Minibinder designs against PaiA

The site on PaiA posed a problem of mixed chemistry: a binder had to cover aromatic and aliphatic side chains on a group of helices while also meeting charged and polar groups on the neighboring strands. The target was the transcription repressor of sporulation, septation and degradation PaiA, from the Terrabacteria group, possibly a single domain of it. All structures and outcomes here reflect how a prediction model saw the interface, and none was measured in a lab.

Target sequence: MTEIIRQVKKEEVEQLHAIAKRTFYETFKESYSDKDFEAFFASAYNIEQLEKEVAQIYSFHYFYEVNSKIVGYLKLDINDAQTEDKGDDYLEIQRIYFGKAYQGGGRGKQFIELAIQKAIKYHKSKVWLGVWKHNLQAMDFYDKMDFHVTVTHEFYTGDVIDKDLIMEKVL

Starting binder, 76 residues in three helices: ELLYALRLAIRFLAHFMAESGVSSREARQVLRELEELAEKLKDKKDEELTEEERARIKDLIYRAFMIMFFSPSSSQ

Modelled complex:
């Protein structure tokens, strides 16, 4: 079993888009028509924007691969690439995903360790992420990694108030 | 077709979040923004959309796709 973490390259964007389209289609094909997929992909396709995002110097994109299959993804942001204005002392974990079958087993920890290494390399003293209030499993995982809640963001969906937590780790 | 794609993005992203267990802050924010925009535009036809509205729809659809694009497959 071969497991590796590798950085996504700018030159891979077209191939990744094709893989993403195929994977998306196979996931949802029993629930939606080919017409639905054609309409969605026609509007979602923006290879130039995807290339810019992968080439952004303050964003870092990683795949987790198991036997050459992409099973996880990590997006890290510093400076102006962060989704909130936290300033120059932070690194954001913007996206951290694993397929359901690959969650656990220390893979998430490896991504957190990579984020910490990147933060140290770029002279950042703090790492932050957002997590949904009801995602108790994720909050427990981040708590074990010494992240702590610092801010609660409230959002409205109609009359319903929902909450996301900002969790931070001091390095 | 663009308004149709907007409604599809909502269905796809909501379905993706339910099936994959992905409920990141970004995914929830994009879904909320998609739903709010769809409600605001519910009485319009594609030819009635302004350039600003068209650009906003395309941006949100792209962001929804990116959330789903960079996620590993959940199919078995």
């Amino acid at each position: 079993m071969t497991e590796i973490i590798r950085q996504v390259k700018k030159e891979e964007v077209e191939q990744l888009h094709a893989i993403a389209k195929r994977t998306f289609y196979e996931t949802f094909k029993e629930s939606y028509s080919d017409k639905d997929f054609e309409a969605f992909f026609a509007s979602a396709y923006n290879i130039e924007q995807l290339e810019k995002e992968v080439a952004q110097i303050y964003s870092f994109h990683y795949f987790y691969e198991v036997n050459s299959k992409i099973v996880g993804y990590l997006k890290l942001d510093i400076n102006d690439a962060q989704t909130e204005d936290k300033g120059d002392d932070y690194l954001e974990i913007q996206r951290i995903y694993f397929g359901k079958a690959y969650q656990g087993g220390g893979r998430g920890k490896q991504f957190i360790e990579l984020a910490i290494q990147k933060a140290i390399k770029y002279h950042k003293s703090k790492v932050w992420l957002g997590v949904w209030k009801h995602n108790l499993q994720a909050m427990d995982f981040y708590d074990k990694m010494d992240f702590h809640v610092t801010v609660t963001h409230e959002f409205y969906t109609g009359d319903v108030i929902d909450k996301d937590l900002i969790m931070e780790k001091v390095l | 077709e663009l308004l149709y794609a907007l409604r599809l993005a909502i269905r796809f992203l909501a379905h993706f979040m339910a099936e994959s267990g992905v409920s990141s802050r970004e995914a929830r924010q994009v879904l909320r923004e998609l739903e709010e925009l769809a409600e605001k535009l519910k009485d319009k036809k594609d030819e009635e959309l302004t350039e600003e509205e068209r650009a906003r729809i395309k941006d949100l659809i792209y962001r929804a796709f990116m959330i789903m694009f960079f996620s590993p497959s959940s199919s078995q």

A script chose the mutations, all of them in the binder. Each design was made from the best one so far, called the working design, and compared with it.

Design 1 introduced E35R in helix 2 and I61V in helix 3. Glu35 had no steady contact with the target, while Ile61 lay against the target's Phe40, Ser43 and Ala44. The calculation had no real preference, so the working design stayed. Arg35 also found no partner, and Val61 kept the same neighbors, suggesting that a shorter branched side chain was enough there.

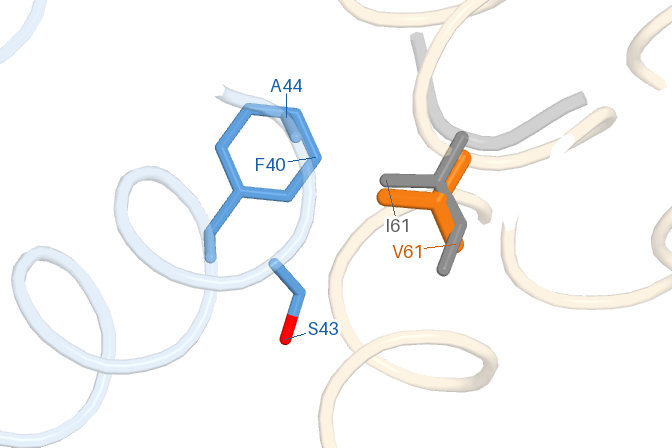
I61V beside target Phe40, Ser43 and Ala44, with the old side chain in gray, the new one in orange and target residues in blue. Only one of the repeated predictions is pictured each time, with dashes for its possible hydrogen bonds; the discussion ignores those that don't recur across predictions.

Design 2 combined R25K in helix 2 with the loop mutations K45E and P72A. Arg25 formed a salt bridge with target Glu84 and touched Gly130 and Asp164, Lys45 had no steady partner, and Pro72 rested on target residues including Tyr97 and Phe98. By the score this was a tie, and nothing was adopted. Lys25 gave up the salt bridge and lay on target Phe155 and Asp164, Ala72 met target Arg95, and Glu45 remained free. The new contacts may have offset those lost.

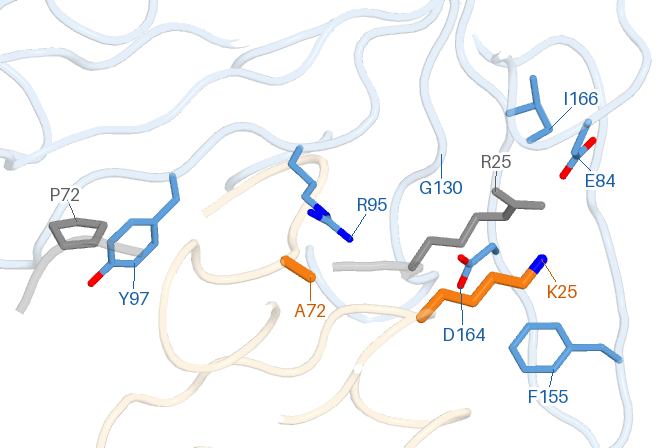
R25K and P72A with target Glu84, Arg95, Tyr97, Phe155 and Asp164.

Design 3 carried A5D and A9Q in helix 1 and E26T in helix 2. Ala5 grazed the target's Ala39, Phe40 and Ser43, and Ala9 sat on Phe40. Glu26 hydrogen-bonded to target Gln94 and paired with the charge of Arg95. The design was predicted to bind worse and was dropped. It could not be placed on the target with confidence. Polar groups beside an aromatic ring or removal of the acid could each have been responsible.

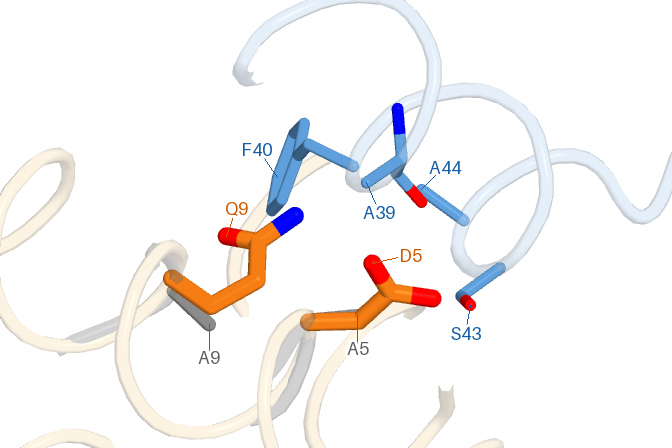
A9Q and A5D, laid onto the earlier pose, near target Ala39, Phe40, Ser43 and Ala44.

Design 4 made R11N and S20T in helix 1 and F69Y in helix 3. Arg11 leaned on target Tyr32, Ser20 brushed Gln103, and Phe69 touched Leu16 and Ala20. The score was essentially level, leaving the working design in place. Asn11 and Thr20 kept the same partners. Tyr69 added hydrogen bonds to the target backbone at Val13 and His17, but binder His15 lost its bond to target Tyr32, which perhaps cancelled any gain.

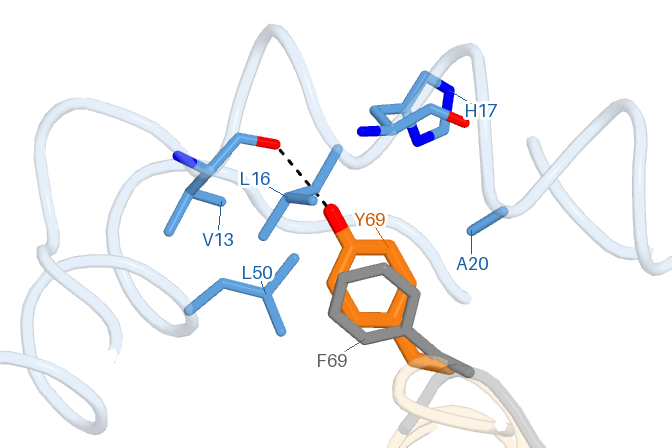
F69Y among target Val13, Leu16, His17, Ala20 and Leu50.

Design 5 paired F12V with S20T, both in helix 1. Phe12 nestled among the target's Phe24, Tyr32, Phe37 and Phe40, while Ser20 only skimmed Gln103. The calculation disfavored the pair, and it was discarded. Val12 no longer reached Phe37 or Phe40, and Thr20 had no steady contact. Since S20T had been tolerated in design 4, the likelier cause was a valine too small for this aromatic cluster.

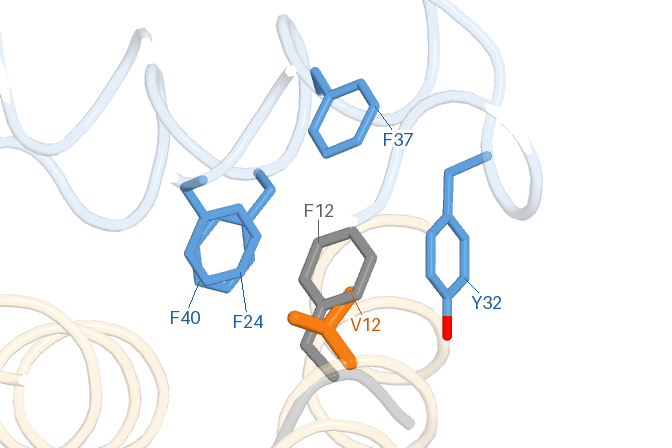
F12V with target Phe24, Tyr32, Phe37 and Phe40.

Design 6 changed loop serines through S24T, S73G and S75N. Ser24 hydrogen-bonded to target Tyr97, Ser73 lightly touched Thr23, Thr27 and Gly99, and Ser75 had no steady partner. This combination was superior by the score and became the working design. The binder shifted on the target: Thr24 only grazed target Asp164, the Gly73 backbone bonded to Asn135, and Asn75 lay on Tyr97. Binder Phe65 also reached target Phe24, and the Arg25 backbone bonded to target Asp164. The benefit probably came from this reseating and could not be assigned to one mutation.

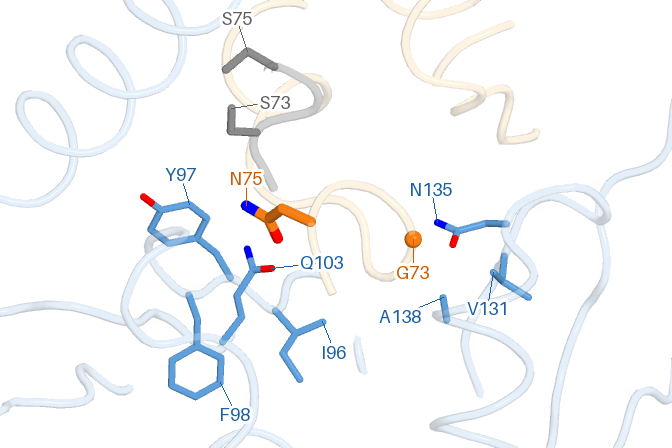
S75N and S73G, with the old binder laid onto the new pose, near target Ile96, Tyr97, Phe98 and Asn135.

Design 7 introduced A9F and F12N in helix 1. Ala9 touched target Phe40, and Phe12 now contacted the target's Phe28 as well as Phe24, Tyr32, Phe37 and Phe40. Predicted binding was far worse, and neither mutation was kept. Phe9 still met Phe40, but Asn12 held only Tyr32, with a hydrogen bond, and binder His15 and Met68 both left target Phe28. A small amide was probably a poor substitute for a ring among so many aromatics.

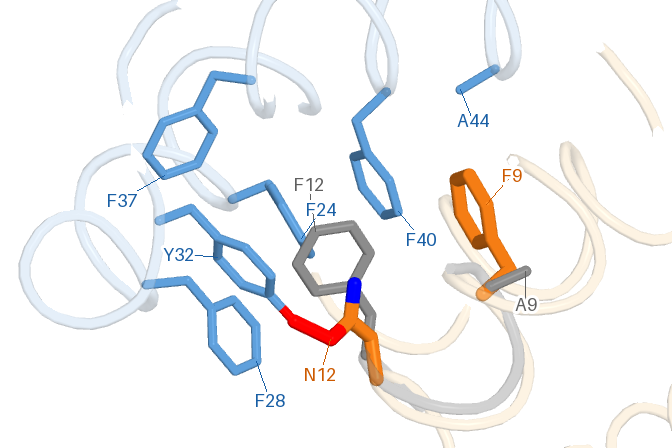
F12N and A9F with target Phe24, Phe28, Tyr32, Phe37 and Phe40.

Design 8 joined A9M in helix 1 to F69L in helix 3. Ala9 sat against target Phe40, and Phe69 lay on the target's Ala20, Thr23 and Phe24. The calculation strongly disfavored the result, so it was set aside. No reliable pose emerged, leaving no contacts to explain it. Methionine may have crowded Phe40, or leucine may have fitted poorly against the target helix.

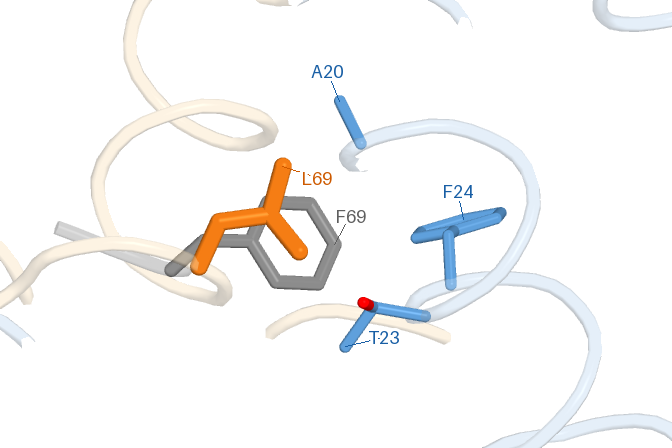
F69L beside target Ala20, Thr23 and Phe24.

Design 9 combined S23R, in the loop before helix 2, with F69S. Ser23 touched the target's Trp132 and Phe155, and Phe69 covered Ala20, Thr23 and Phe24. It was predicted to bind far better and took over as the working design. Arg23 kept both aromatic neighbors and added a salt bridge to target Asp162. Ser69 hydrogen-bonded to the backbone of target Ala20, and binder Phe70 gained target Ile19. Arginine plausibly suited a patch of rings beside an acid, and serine may have let helix 3 settle closer, but their contributions were not separated.

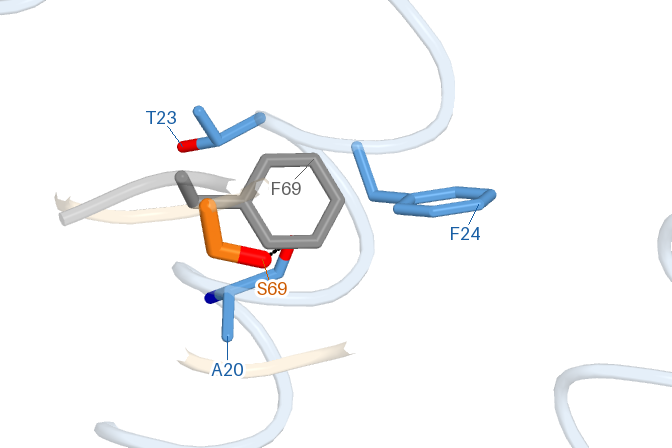
F69S beside target Ala20, Thr23 and Phe24.

Design 10 tried F12V with F70P in helix 3. Phe12 filled the aromatic cluster. Phe70 lay among the target's Leu16, Ile19, Ala20, Tyr73, Arg95 and Tyr97, with a backbone hydrogen bond to Ile96. The pair proved far inferior by the score and was not retained. Val12 reached only target Phe24 and Tyr32, and Pro70 only Tyr97. Both pockets had lost a ring, and proline, which has no backbone NH, may also have distorted the helix end.

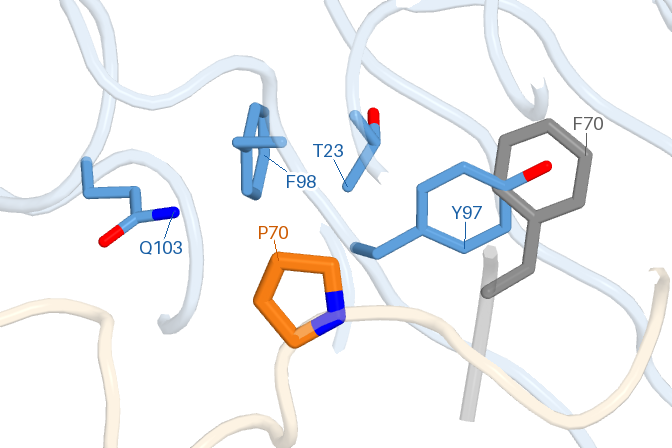
F70P, with the old binder laid onto the new pose, near target Thr23, Tyr97, Phe98 and Gln103.

Design 11 carried R23N, R25T and, in helix 3, F65L. Arg23 paired with target Asp162 and Arg25 with Glu84, while Phe65 spanned the target's His17, Ala20, Lys21, Phe24, Phe40, Phe41 and Ala44. It was disfavored by the calculation, and the working design stood. Asn23 touched only target Phe155, Thr25 made a hydrogen bond to Glu84, and Leu65 kept just Ala20, Phe24 and Phe40. Binder Glu26 also lost its salt bridge to target Arg95. Lost charge pairing and thinner packing were both plausible causes.

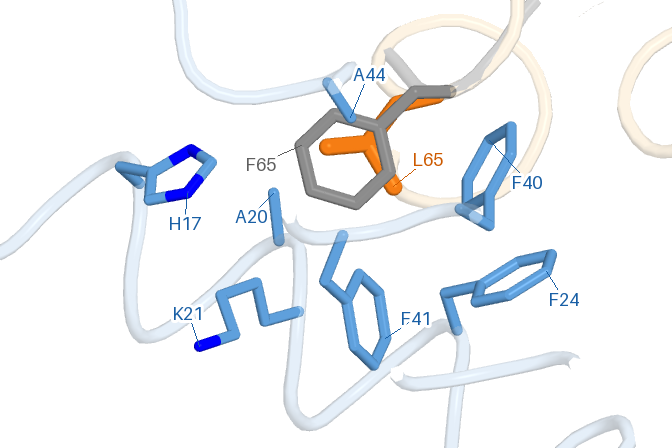
F65L among target His17, Ala20, Lys21, Phe24, Phe40, Phe41 and Ala44.

Design 12 made A9I, S20N and F70V. Ala9 touched target Phe40, Ser20 grazed Asn135, and Phe70 occupied the pocket between the target's Ile19 and Tyr97. The prediction was for much worse binding, and the design was abandoned. Its placement was too uncertain to read contacts from. Valine may have underfilled the pocket, although added bulk at binder position 9 could also have mattered.

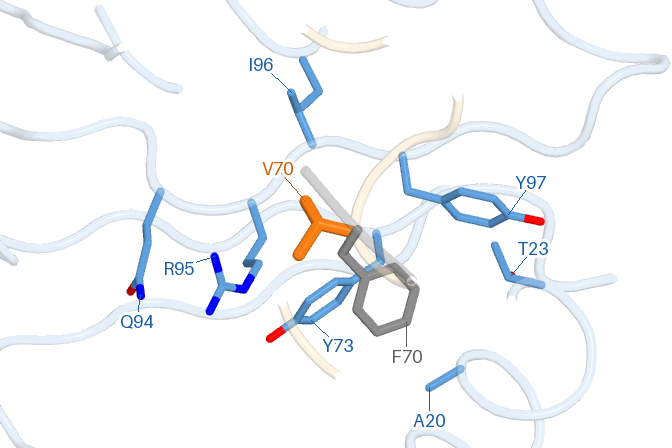
F70V, laid onto the earlier pose, with target Ala20, Tyr73, Arg95, Ile96 and Tyr97.

Design 13 paired Y4F in helix 1 with S69L. Tyr4 hydrogen-bonded to target Asp36 and touched Ala39, while Ser69 bonded to the Ala20 backbone and touched Thr23. By the score it was markedly inferior, so neither change was carried forward. Phe4 kept target Ala39 and Leu69 added Phe24, but both hydrogen bonds disappeared with the hydroxyls. Binder Phe12 lost target Phe28 and binder Phe70 lost target Ile19, hinting that leucine pushed the surfaces apart.

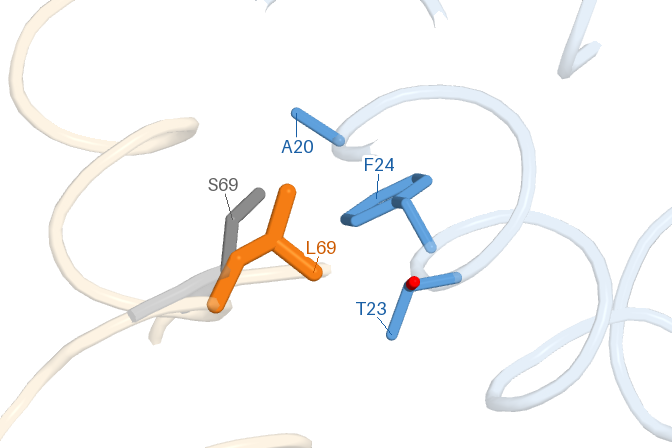
S69L beside target Ala20, Thr23 and Phe24.

Design 14 introduced R23Y, S69F and N75S. Arg23 lay on the target's Trp132 and Phe155 and paired with Asp162, Ser69 bonded to Ala20, and Asn75 rested on Tyr97. The calculation heavily disfavored this set, which was not kept. Tyr23 retained only target Trp132, Phe69 met Leu16, Ala20 and Leu50 without a hydrogen bond, and Ser75 merely brushed Ile96 and Tyr97. Binder Arg28 took over the salt bridge to target Asp162, apparently without making up for the losses.

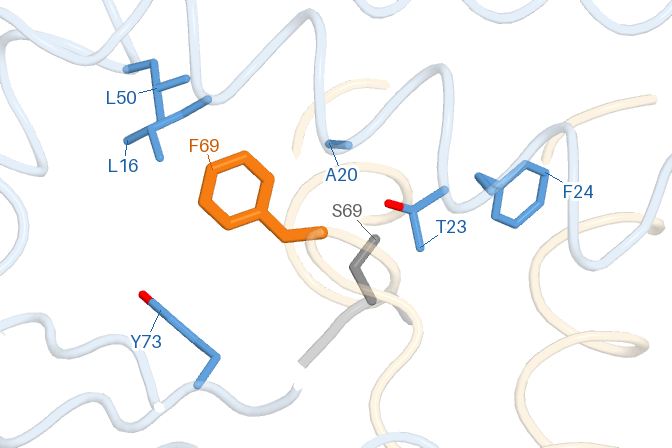
S69F with target Leu16, Ala20, Thr23, Phe24, Leu50 and Tyr73.

Design 15 combined A9G and F12L. Ala9 sat on target Phe40, next to where Phe12 entered the aromatic cluster. Binding was predicted to be worse, and the working design was unchanged. Gly9 scarcely reached Phe40, while Leu12 kept most of the cluster but missed Phe37. Leucine probably filled the space less completely, and glycine may have weakened the helix.

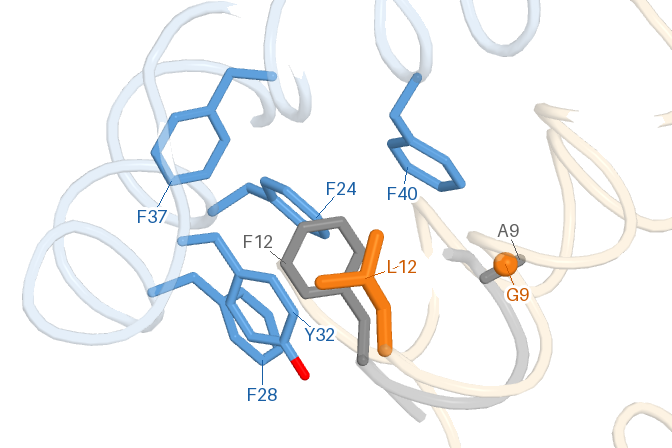
F12L and A9G with target Phe24, Phe28, Tyr32, Phe37 and Phe40.

Design 16 made E19M in helix 1 and P72N in the loop after helix 3. Glu19 had no steady contact, and Pro72 touched the target's Gln94 and Ile96, with a backbone hydrogen bond to Tyr142. The calculation favored the pair, and it became the working design. Met19 and binder Phe16 both gained target Thr27, while Asn72 kept Ile96 and made a hydrogen bond to Tyr142. A few contacts lapsed, including the bond from binder Gly73 to target Asn135. Wider nonpolar coverage may have outweighed them, though neither mutation was tested alone.

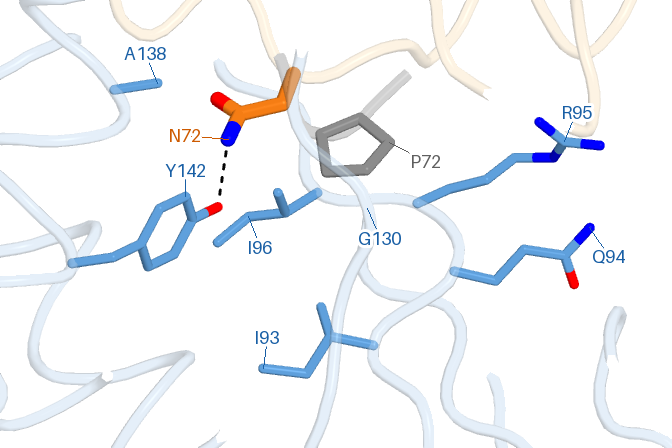
P72N with target Gln94, Arg95, Ile96 and Tyr142.

Design 16 was the best overall, with a confidently modelled interface and far better predicted binding than the start. It carried E19M, S23R, S24T, F69S, P72N, S73G and S75N.

Final binder sequence: ELLYALRLAIRFLAHFMAMSGVRTREARQVLRELEELAEKLKDKKDEELTEEERARIKDLIYRAFMIMSFSNGSNQ

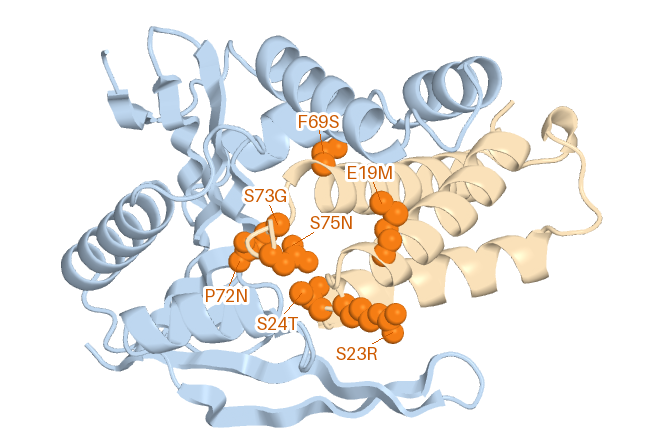
The whole final complex, with the target in pale blue, the binder in pale orange and side chains that differ from the start as orange spheres.

Mutations always came in groups, so the preferences at single positions were inferences. The predictions favored a binder with phenylalanine at 12 for the target cluster of Phe24, Phe28, Tyr32, Phe37 and Phe40, at 65 between the target's Ala20 and Phe41, and at 70 between its Ile19 and Tyr97. They also favored a small hydroxyl side chain at binder position 69, against the backbone of target Ala20. Around this core, the preferred binder had Arg23 for target Trp132 and Asp162, Arg25 for Glu84, Glu26 for Gln94 and Arg95, Tyr4 for Asp36, Met19 for Thr27 and Asn72 for Tyr142, followed by a loop containing Gly73 and Asn75.

Binder positions 11, 35, 45 and 61 tolerated the changes tried, as did lysine at 25 in the starting pose. The predictions argued against shrinking the anchoring phenylalanines, putting leucine or an aromatic ring in place of Ser69, and exchanging the paired charges for neutral side chains. Every design that replaced binder Ala9 was also disfavored, making alanine the safest choice beside target Phe40.